User: Here is the target, myomaker from teleost fish: MGAFIAKMLLPTISSLVFVPAASVAAKRGFHMEAMVYFFTMFFTAIYHACDGPGLSILCFMKYDILEYFSVYGTAISMWVTLLALGDFDEPKRSSLTMFGVLTAAVRIYQDRLGYGIYSGPIGTAVFMITVKWLQKMKEKKGLYPDKSVYTQQVGPGCCFGALALMLRFYFEEWDYAYVHSFYHVSLAMSFILLLPKKNRYAGTGRNAAKLNCYTLCCCV

And here is the starting design, a 94-residue minibinder: GPEDEEAEKAYLKKLKPKLEEYKKEAKELKAEVERKVRETDDEEEIEMAKMKVKENLRKVQIVVRKMKGLPNADPKDIEKGKKLVQILLEVLDL

Predicted starting complex, target first:
């Protein structure tokens, strides 16, 4: 009884780890990214609640649609996190964000089976970051960004990200409830680690928005 | 090389029977959900039958994903798996 209930509820509860990720993003000044993480948490939690006993009242949409938005939210979370890491200037950052949002919506609507649902956003973002960072290295004739960014942020973040993708695509057969839940935790850790410590544009206004109950339905 | 291709063929031979097994299970589970929806108003009984459908759906999705990752997988088998996924999703909305 207890193991059965735990297996049915665990993916739902673990999806809530994106609330701490959203809170961290907001504290660092990444308010758009915080909202995207909250969007992902909302649909992922409801999607998994439809799997659980006694939670079916939360199934206000078709299961197919909830799955779609769960996958879509995850993909755009990966996209905006990597764009933040790349530290692109405005308005380029806003344009790339919207382009990825629209492209991911269409791509995932057409086919959300396979490995390509996340490899597209990740691959595109990594390519763009690599090009920008190599150009900066050539201009400065030195390492860009600082070595501490690679060892404290990019390295650990990519490790948890790789672990998350391995859990999602290769290990769920073993035990869906526990593996998928650990995938949520690993992915949230990856976002927190990859996201820069401060948003370069934070504080350019006099009263920067804070993460609060209006923004995310949760005070953190 | 020929060794890589033979290993892939062996793996595909392993996946195709799994898809057919899951298709057979899906037919049985679909019939069970349709029967419960027709014969009972007990929402918990219907949801328990749908939980078995969700487990079968995950198995089908995994097999389809693995086939899509193999360059020589038959597109017709992949399409059969995708159609099965759609059928199972429709059953969950009953």
């Amino acid at each position: 009884m207890g193991a059965f209930i735990a297996k049915m509820l665990l993916p739902t509860i673990s999806s809530l780890v994106f609330v701490p990720a959203a809170s961290v993003a907001a504290k660092r000044g990444f308010h758009m990214e915080a909202m995207v993480y909250f969007f992902t948490m909302f649909f992922t939690a409801i999607y998994h609640a439809c799997d659980g006993p006694g939670l079916s009242i939360l199934c206000f949409m078709k299961y197919d649609i909830l799955e779609y938005f769960s996958v879509y939210g995850t993909a755009i979370s990966m996209w905006v996190t990597l764009l933040a890491l790349g530290d692109f200037d405005e308005p380029k950052r806003s344009s790339l964000t919207m382009f990825g949002v629209l492209t991911a919506a269409v791509r995932i609507y057409q086919d959300r089976l396979g490995y390509g649902i996340y490899s597209g956003p990740i691959g595109t973002a990594v390519f763009m970051i690599t090009v920008k960072w190599l150009q900066k290295m050539k201009e400065k004739k030195g390492l860009y960004p600082d070595k501490s960014v690679y060892t404290q942020q990019v390295g650990p973040g990519c490790c948890f990200g790789a672990l998350a993708l391995m859990l999602r695509f290769y290990f769920e057969e073993w035990d869906y409830a526990y593996v998928h839940s650990f995938y949520h935790v690993s992915l949230a850790m990856s976002f927190i680690l990859l996201l820069p410590k401060k948003n370069r544009y934070a504080g350019t206004g006099r009263n920067a928005a804070k993460l609060n109950c209006y923004t995310l339905c949760c005070c953190v | 090389g020929p060794e890589d291709e033979e290993a892939e063929k062996a793996y595909l031979k392993k996946l195709k029977p799994k898809l057919e097994e899951y298709k057979k299970e899906a037919k049985e589970l679909k019939a069970e959900v349709e029967r419960k929806v027709r014969e009972t108003d007990d929402e918990e009984e219907i949801e328990m039958a749908k939980m078995k459908v969700k487990e079968n759906l995950r198995k089908v999705q995994i097999v389809v994903r693995k086939m899509k990752g193999l360059p020589n997988a038959d597109p017709k088998d992949i399409e059969k798996g995708k159609k099965l996924v759609q059928i199972l999703l429709e059953v969950l909305d009953l």

Where do they meet?

Expert: All structures and outcomes here are computed predictions, with no binding measurements behind them. Binder helix 2 runs from target F4 and M8, past acidic D51, E67 and E173, to the loop spanning D111 to Y115. Binder helix 3 lies against target K62, Y63 and D64. Each design mutates the parent, the best binder so far.

User: What does E47->Q/L89->Y do?

Expert: It brings a large predicted gain and becomes the parent. On helix 2, E47 only grazes target S56, whereas neutral Q47 rests against P53 and S56. On helix 3, L89 lies against target Y63 and D64; tyrosine keeps D64 and adds hydrogen bonds to E67 and R112, which leucine's side chain cannot make. Either mutation could be responsible.

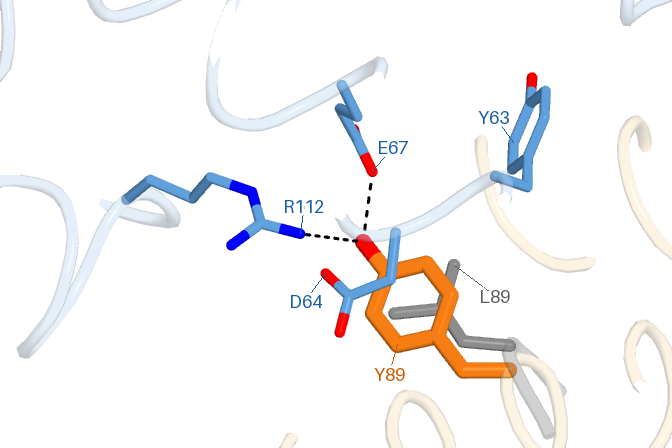
L89->Y beside target Y63, D64, E67 and R112, with the old side chain gray, the new one orange and target residues blue. The close-ups each come from a single predicted structure, whose polar contacts are dashed; the text goes by what most predictions agree on, which may be fewer bonds.

User: And R58->N/K68->R?

Expert: Predicted binding is much weaker, and the binder cannot be placed reliably. In the parent, these helix 2 residues form salt bridges, R58 with target D51 and K68 with target D111. Arginine preserves the charge at 68, so the short, neutral asparagine is the likelier problem.

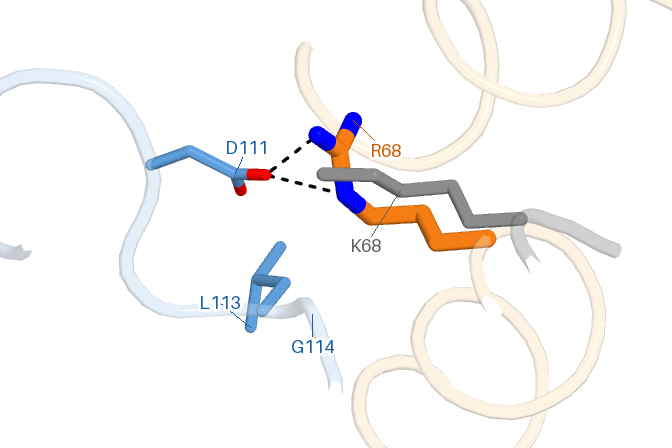
K68->R with target D111, L113 and G114.

User: How about M48->E/L57->I/R65->H/K66->Q?

Expert: This is predicted to destabilize the complex severely, leaving its geometry uncertain. In the parent, M48 touches target F4 and P53, L57 touches Y63, R65 lies along L113 to Y115 and F169, and K66 pairs with E173. Putting charge beside nonpolar groups, shortening 65 or neutralizing 66 could each contribute.

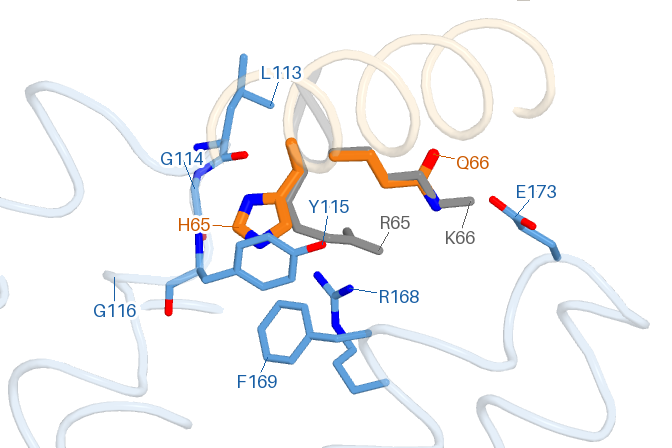
R65->H/K66->Q overlaid on the parent's pose, near target L113 to G116, R168, F169 and E173.

User: What happens with E44->M/K54->L/R58->H/K68->H?

Expert: The result is a predicted loss. M44 fits more closely against target P53, but L54 retains only Y63, giving up lysine's contact with D51 and hydrogen bond to the C50 backbone. H58 still touches target Y176 without bridging to D51, and H68 trades the D111 salt bridge for a hydrogen bond. Leaving D51 without these partners plausibly hurts.

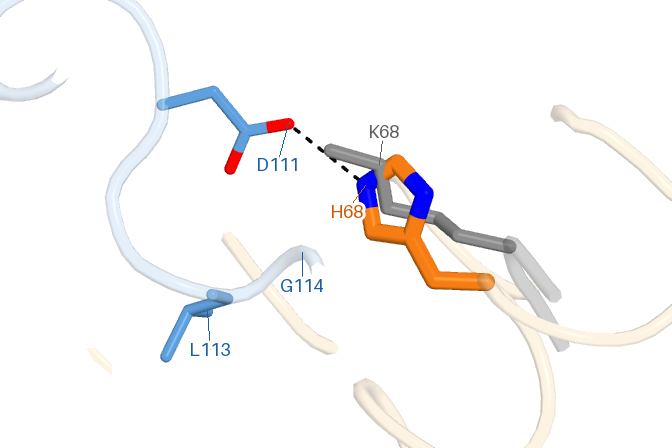
K68->H next to target D111, L113 and G114.

User: What about M51->Q/K54->R/R58->K/Y89->F?

Expert: It is predicted to weaken binding greatly, and no dependable arrangement emerges. Charges are conserved, but glutamine makes the contact with target F4 polar, and phenylalanine lacks the hydroxyl for target E67 and R112. Exchanging lysine and arginine also alters reach and hydrogen bonding around target D51. These effects cannot be separated.

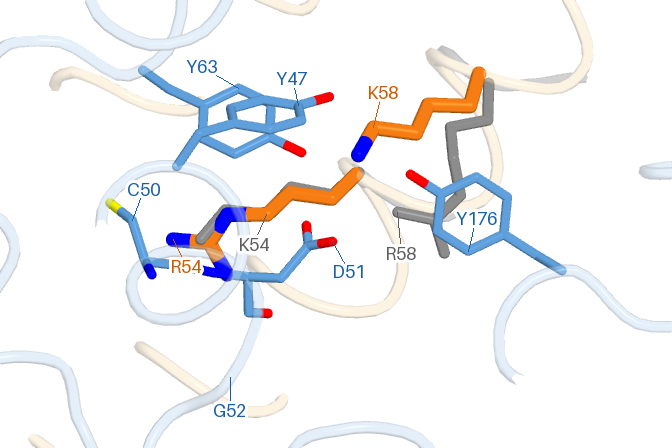
R58->K/K54->R overlaid on the parent's pose, among target Y47, C50, D51, G52, Y63 and Y176.

User: And K68->E/L92->F?

Expert: There is a large predicted loss, with the binder's position unresolved. Glutamate replaces the partner of target D111 with a like charge, probably causing repulsion. On helix 3, phenylalanine may crowd target Y63, where L92 rests.

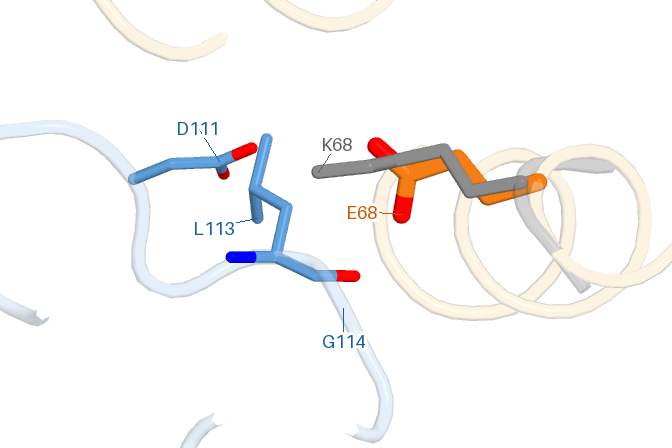
K68->E overlaid on the parent's pose, by target D111, L113 and G114.

User: How does M51->F/K54->E fare?

Expert: Predicted binding is far weaker, with no trustworthy model of the complex. Binder 54 adjoins target D51, so this again sets acid against acid. A rigid ring at 51 may also fit target F4 less well than flexible methionine.

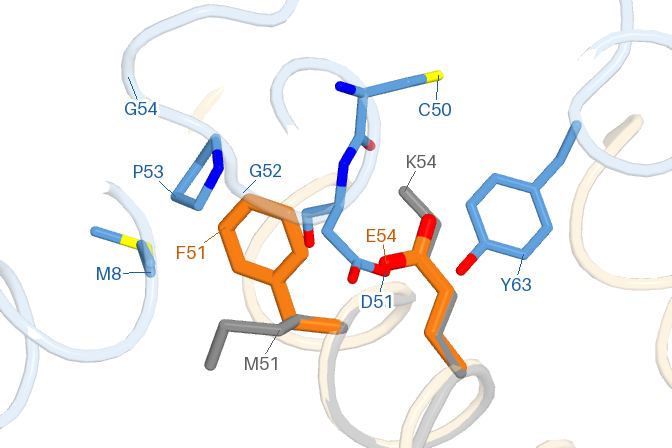
K54->E/M51->F overlaid on the parent's pose, near target M8, C50 to G54 and Y63.

User: What does K68->R/G69->R do?

Expert: The pair is predicted to destabilize the complex. R68 keeps the salt bridge to target D111, while R69 only brushes F169, much as glycine brushes Y115. Binder R65 loses target G114 and Y115, suggesting that the added bulk disturbs its fit along the loop.

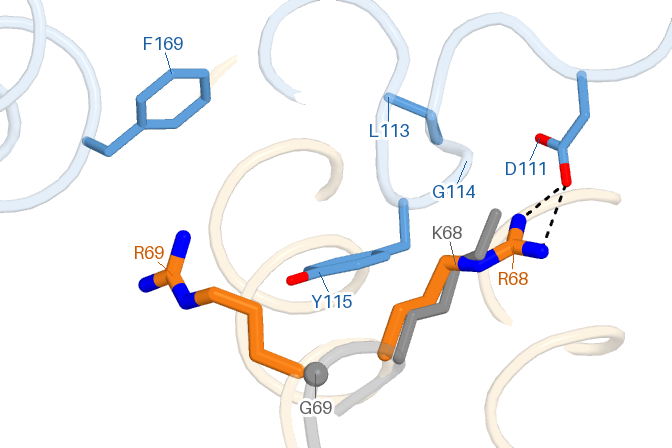
K68->R/G69->R with target D111, L113, G114, Y115 and F169.

User: And E44->P/L57->K/K66->L/K82->F?

Expert: The predicted loss is large, and the docking is uncertain. Nonpolar side chains remove two salt bridges, from K66 to target E173 and from K82, on helix 3, to target D111. Lysine replaces the leucine against target Y63, and proline may distort helix 2 near target P53. Any could matter.

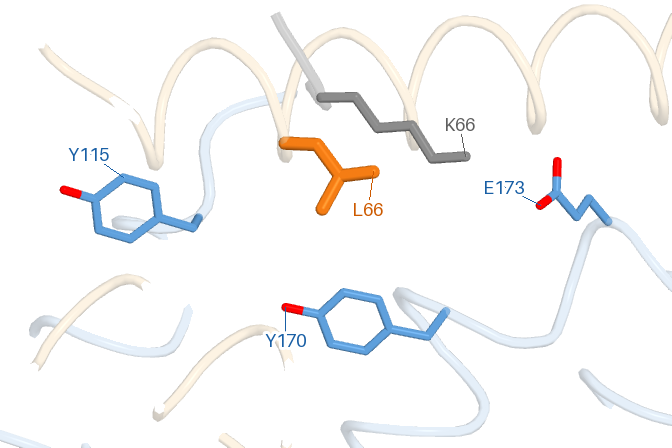
K66->L beside target Y115, Y170 and E173.

User: What about Q61->L/Y89->Q?

Expert: This is predicted to weaken binding sharply, with no reliable placement. Both parent residues hydrogen-bond to target E67. Leucine at 61, on helix 2, cannot do that, and glutamine at 89 lacks tyrosine's reach and ring, so E67 may lose both partners.

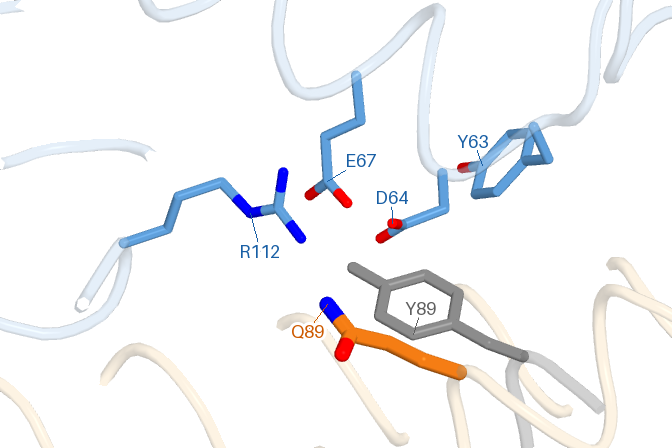
Y89->Q with target Y63, D64, E67 and R112.

User: How about M51->N/R65->A?

Expert: Predicted binding is much weaker. N51 leaves target F4 and only skims M8 and D51. Alanine retains just target G114 from arginine's broad contact with the loop and F169. Binder K54 gains a salt bridge to target D51, but thinner packing at both ends of the site apparently outweighs it.

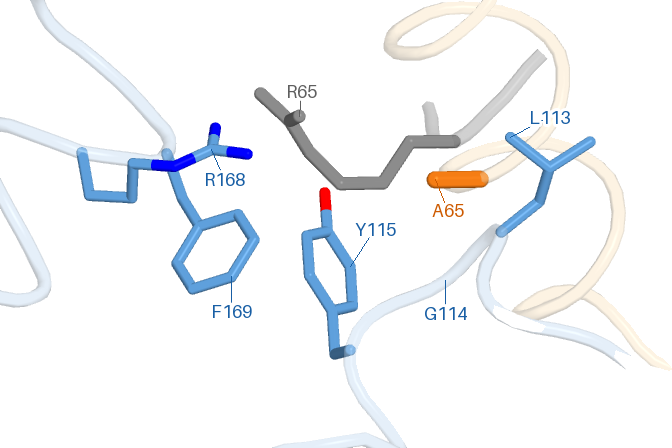
R65->A near target L113, G114, Y115, R168 and F169.

User: What happens with K54->Q/L92->Q?

Expert: It is predicted to stabilize the complex, so both mutations carry forward. Q54 stays against target D51 but gives up Y63 and the C50 backbone, while Q92 touches Y63 as leucine does. Binder Q47 now hydrogen-bonds to that backbone, and binder R58 to target Y47 and Y63. Removing lysine may let these neighbors settle better.

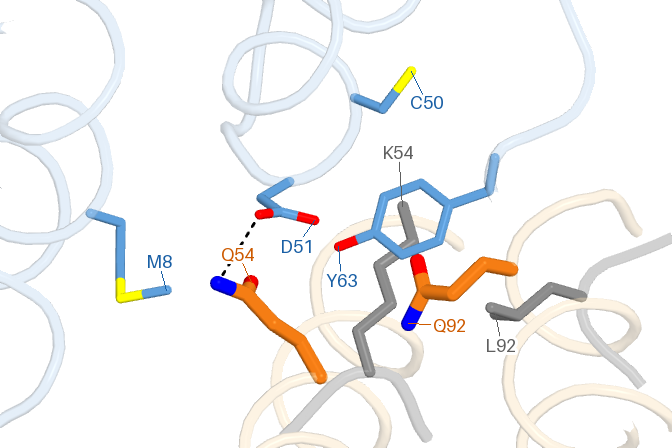
K54->Q/L92->Q with target M8, C50, D51 and Y63.

User: And E21->A/Q54->S/K68->M/D74->N?

Expert: This gives a predicted gain and becomes the parent. Serine adds a hydrogen bond to target D51. Methionine gives up the D111 salt bridge but still lies against target L113 and G114, suggesting that packing can suffice there. Binder 21, on helix 1, and 74, in a loop, make no consistent target contact before or after, though binder K18 now pairs with target E173. No single mutation can take the credit.

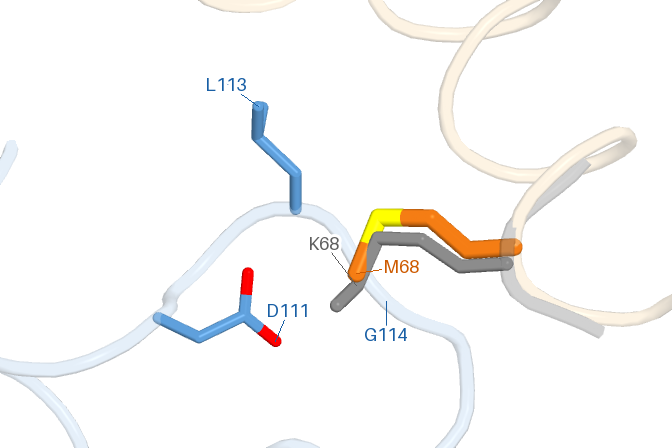
K68->M beside target D111, L113 and G114.

User: What does M68->N/Q86->R do?

Expert: It is predicted to weaken binding. Asparagine hydrogen-bonds to target D111 but abandons L113 and G114, and binder R65 loses its hydrogen bond to the target F169 backbone. On helix 3, Q86 grazes target D64, while arginine finds no lasting partner. The poorer fit along the loop is the likelier cause.

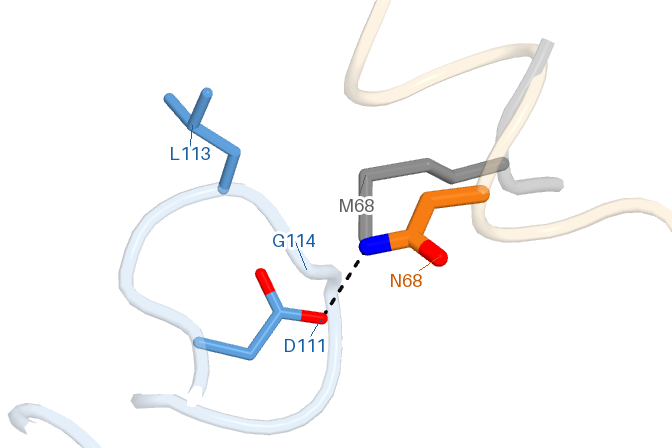
M68->N with target D111, L113 and G114.

User: How does Q61->K/Y89->I fare?

Expert: Predicted binding is essentially unchanged, and the parent stays. Isoleucine touches target Y63 and D64 but loses tyrosine's hydrogen bonds to E67 and R112. Lysine turns the hydrogen bond from 61 to target E67 into a salt bridge, which may compensate.

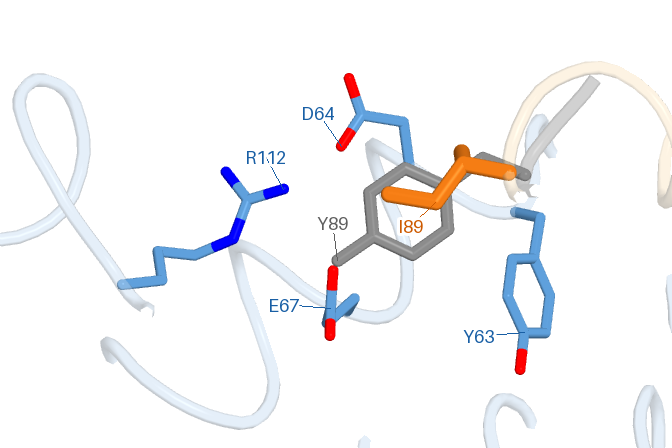
Y89->I among target Y63, D64, E67 and R112.

User: And R58->F/R65->T?

Expert: The pair is predicted to destabilize the complex greatly, leaving no credible arrangement. By now R58 forms salt bridges with target D51 and E67 and hydrogen bonds with Y47 and Y63, none of which phenylalanine can replace. Threonine is probably too short to span the target loop and F169 as R65 does.

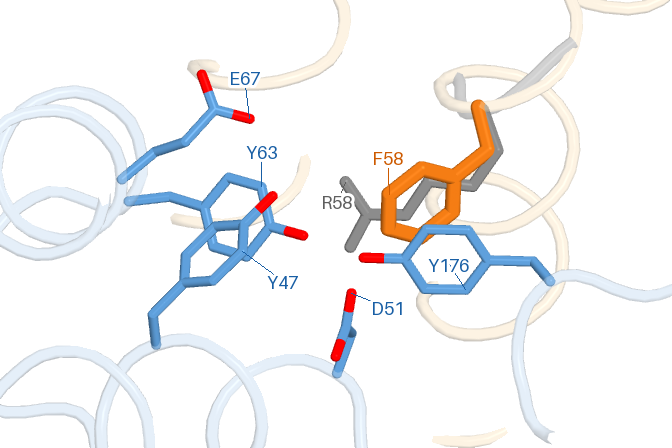
R58->F overlaid on the parent's pose, with target Y47, D51, Y63, E67 and Y176.

User: What about E55->D/R65->H?

Expert: The outcome is a predicted loss. On helix 2, the shorter aspartate no longer reaches target F4. Histidine keeps target L113, G114 and F169 but loses Y115, and its backbone hydrogen-bond partner shifts from F169 to G114. Arginine's length seems useful despite the like charge of target R168 nearby.

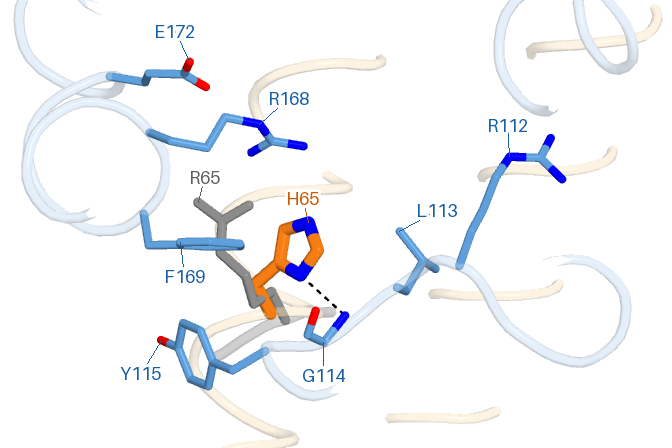
R65->H near target R112 to Y115, R168, F169 and E172.

User: And S54->R/M68->K?

Expert: Predicted binding is weaker, even though R54 forms a salt bridge with target D51 and K68 restores one with D111. Methionine's packing against target L113 and G114 disappears, as do binder Q47's hydrogen bonds to the target C50 and G52 backbone. Those contacts appear to be worth more than the added ion pairs.

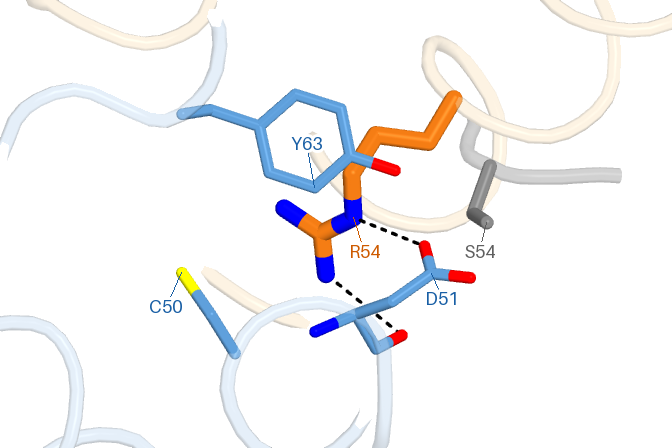
S54->R with target C50, D51 and Y63.

User: Which design is best overall?

Expert: The one carrying E21->A/E47->Q/K54->S/K68->M/D74->N/L89->Y/L92->Q, a large predicted gain over the start, with a confidently modelled interface.

Its sequence is: GPEDEEAEKAYLKKLKPKLEAYKKEAKELKAEVERKVRETDDEEEIQMAKMKVSENLRKVQIVVRKMMGLPNANPKDIEKGKKLVQILYEVQDL

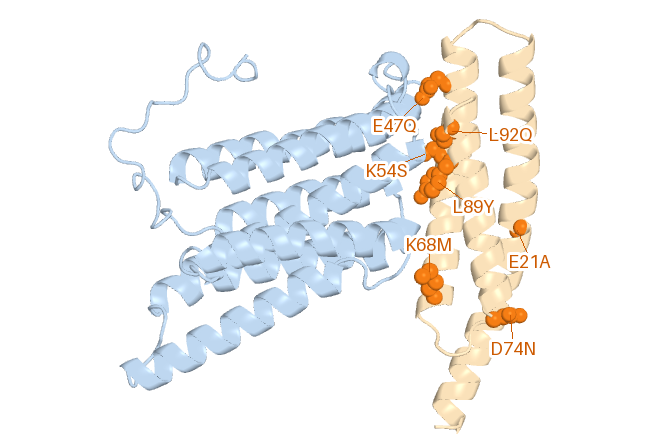
The whole final complex, with the target pale blue, the binder pale orange and side chains that differ from the start as orange spheres.

User: So what does this target want from a binder?

Expert: Mutations always come in groups here, so each preference is an inference. The predictions favor arginine at binder 58, amid target D51, E67 and the tyrosines, and at 65, along the loop and F169. They favor methionine at 48 and 51 against target F4, and at 68 against L113 and G114. Every design replacing R58, R65 or M51 is a predicted loss.

Near target C50 and D51, they favor neutral hydrogen bonders: glutamine at binder 47 and a compact serine at 54. Target E67 is served by binder Q61 with Y89, or about equally by K61 with I89. Binder L57 and Q92 cover target Y63, while K18 and K66 pair with target E173.

The predictions disfavor acids facing target D51 or D111, shorter side chains at binder 58 and 65, polar or aromatic replacements at 51, and salt bridges gained at the expense of packing and backbone hydrogen bonds.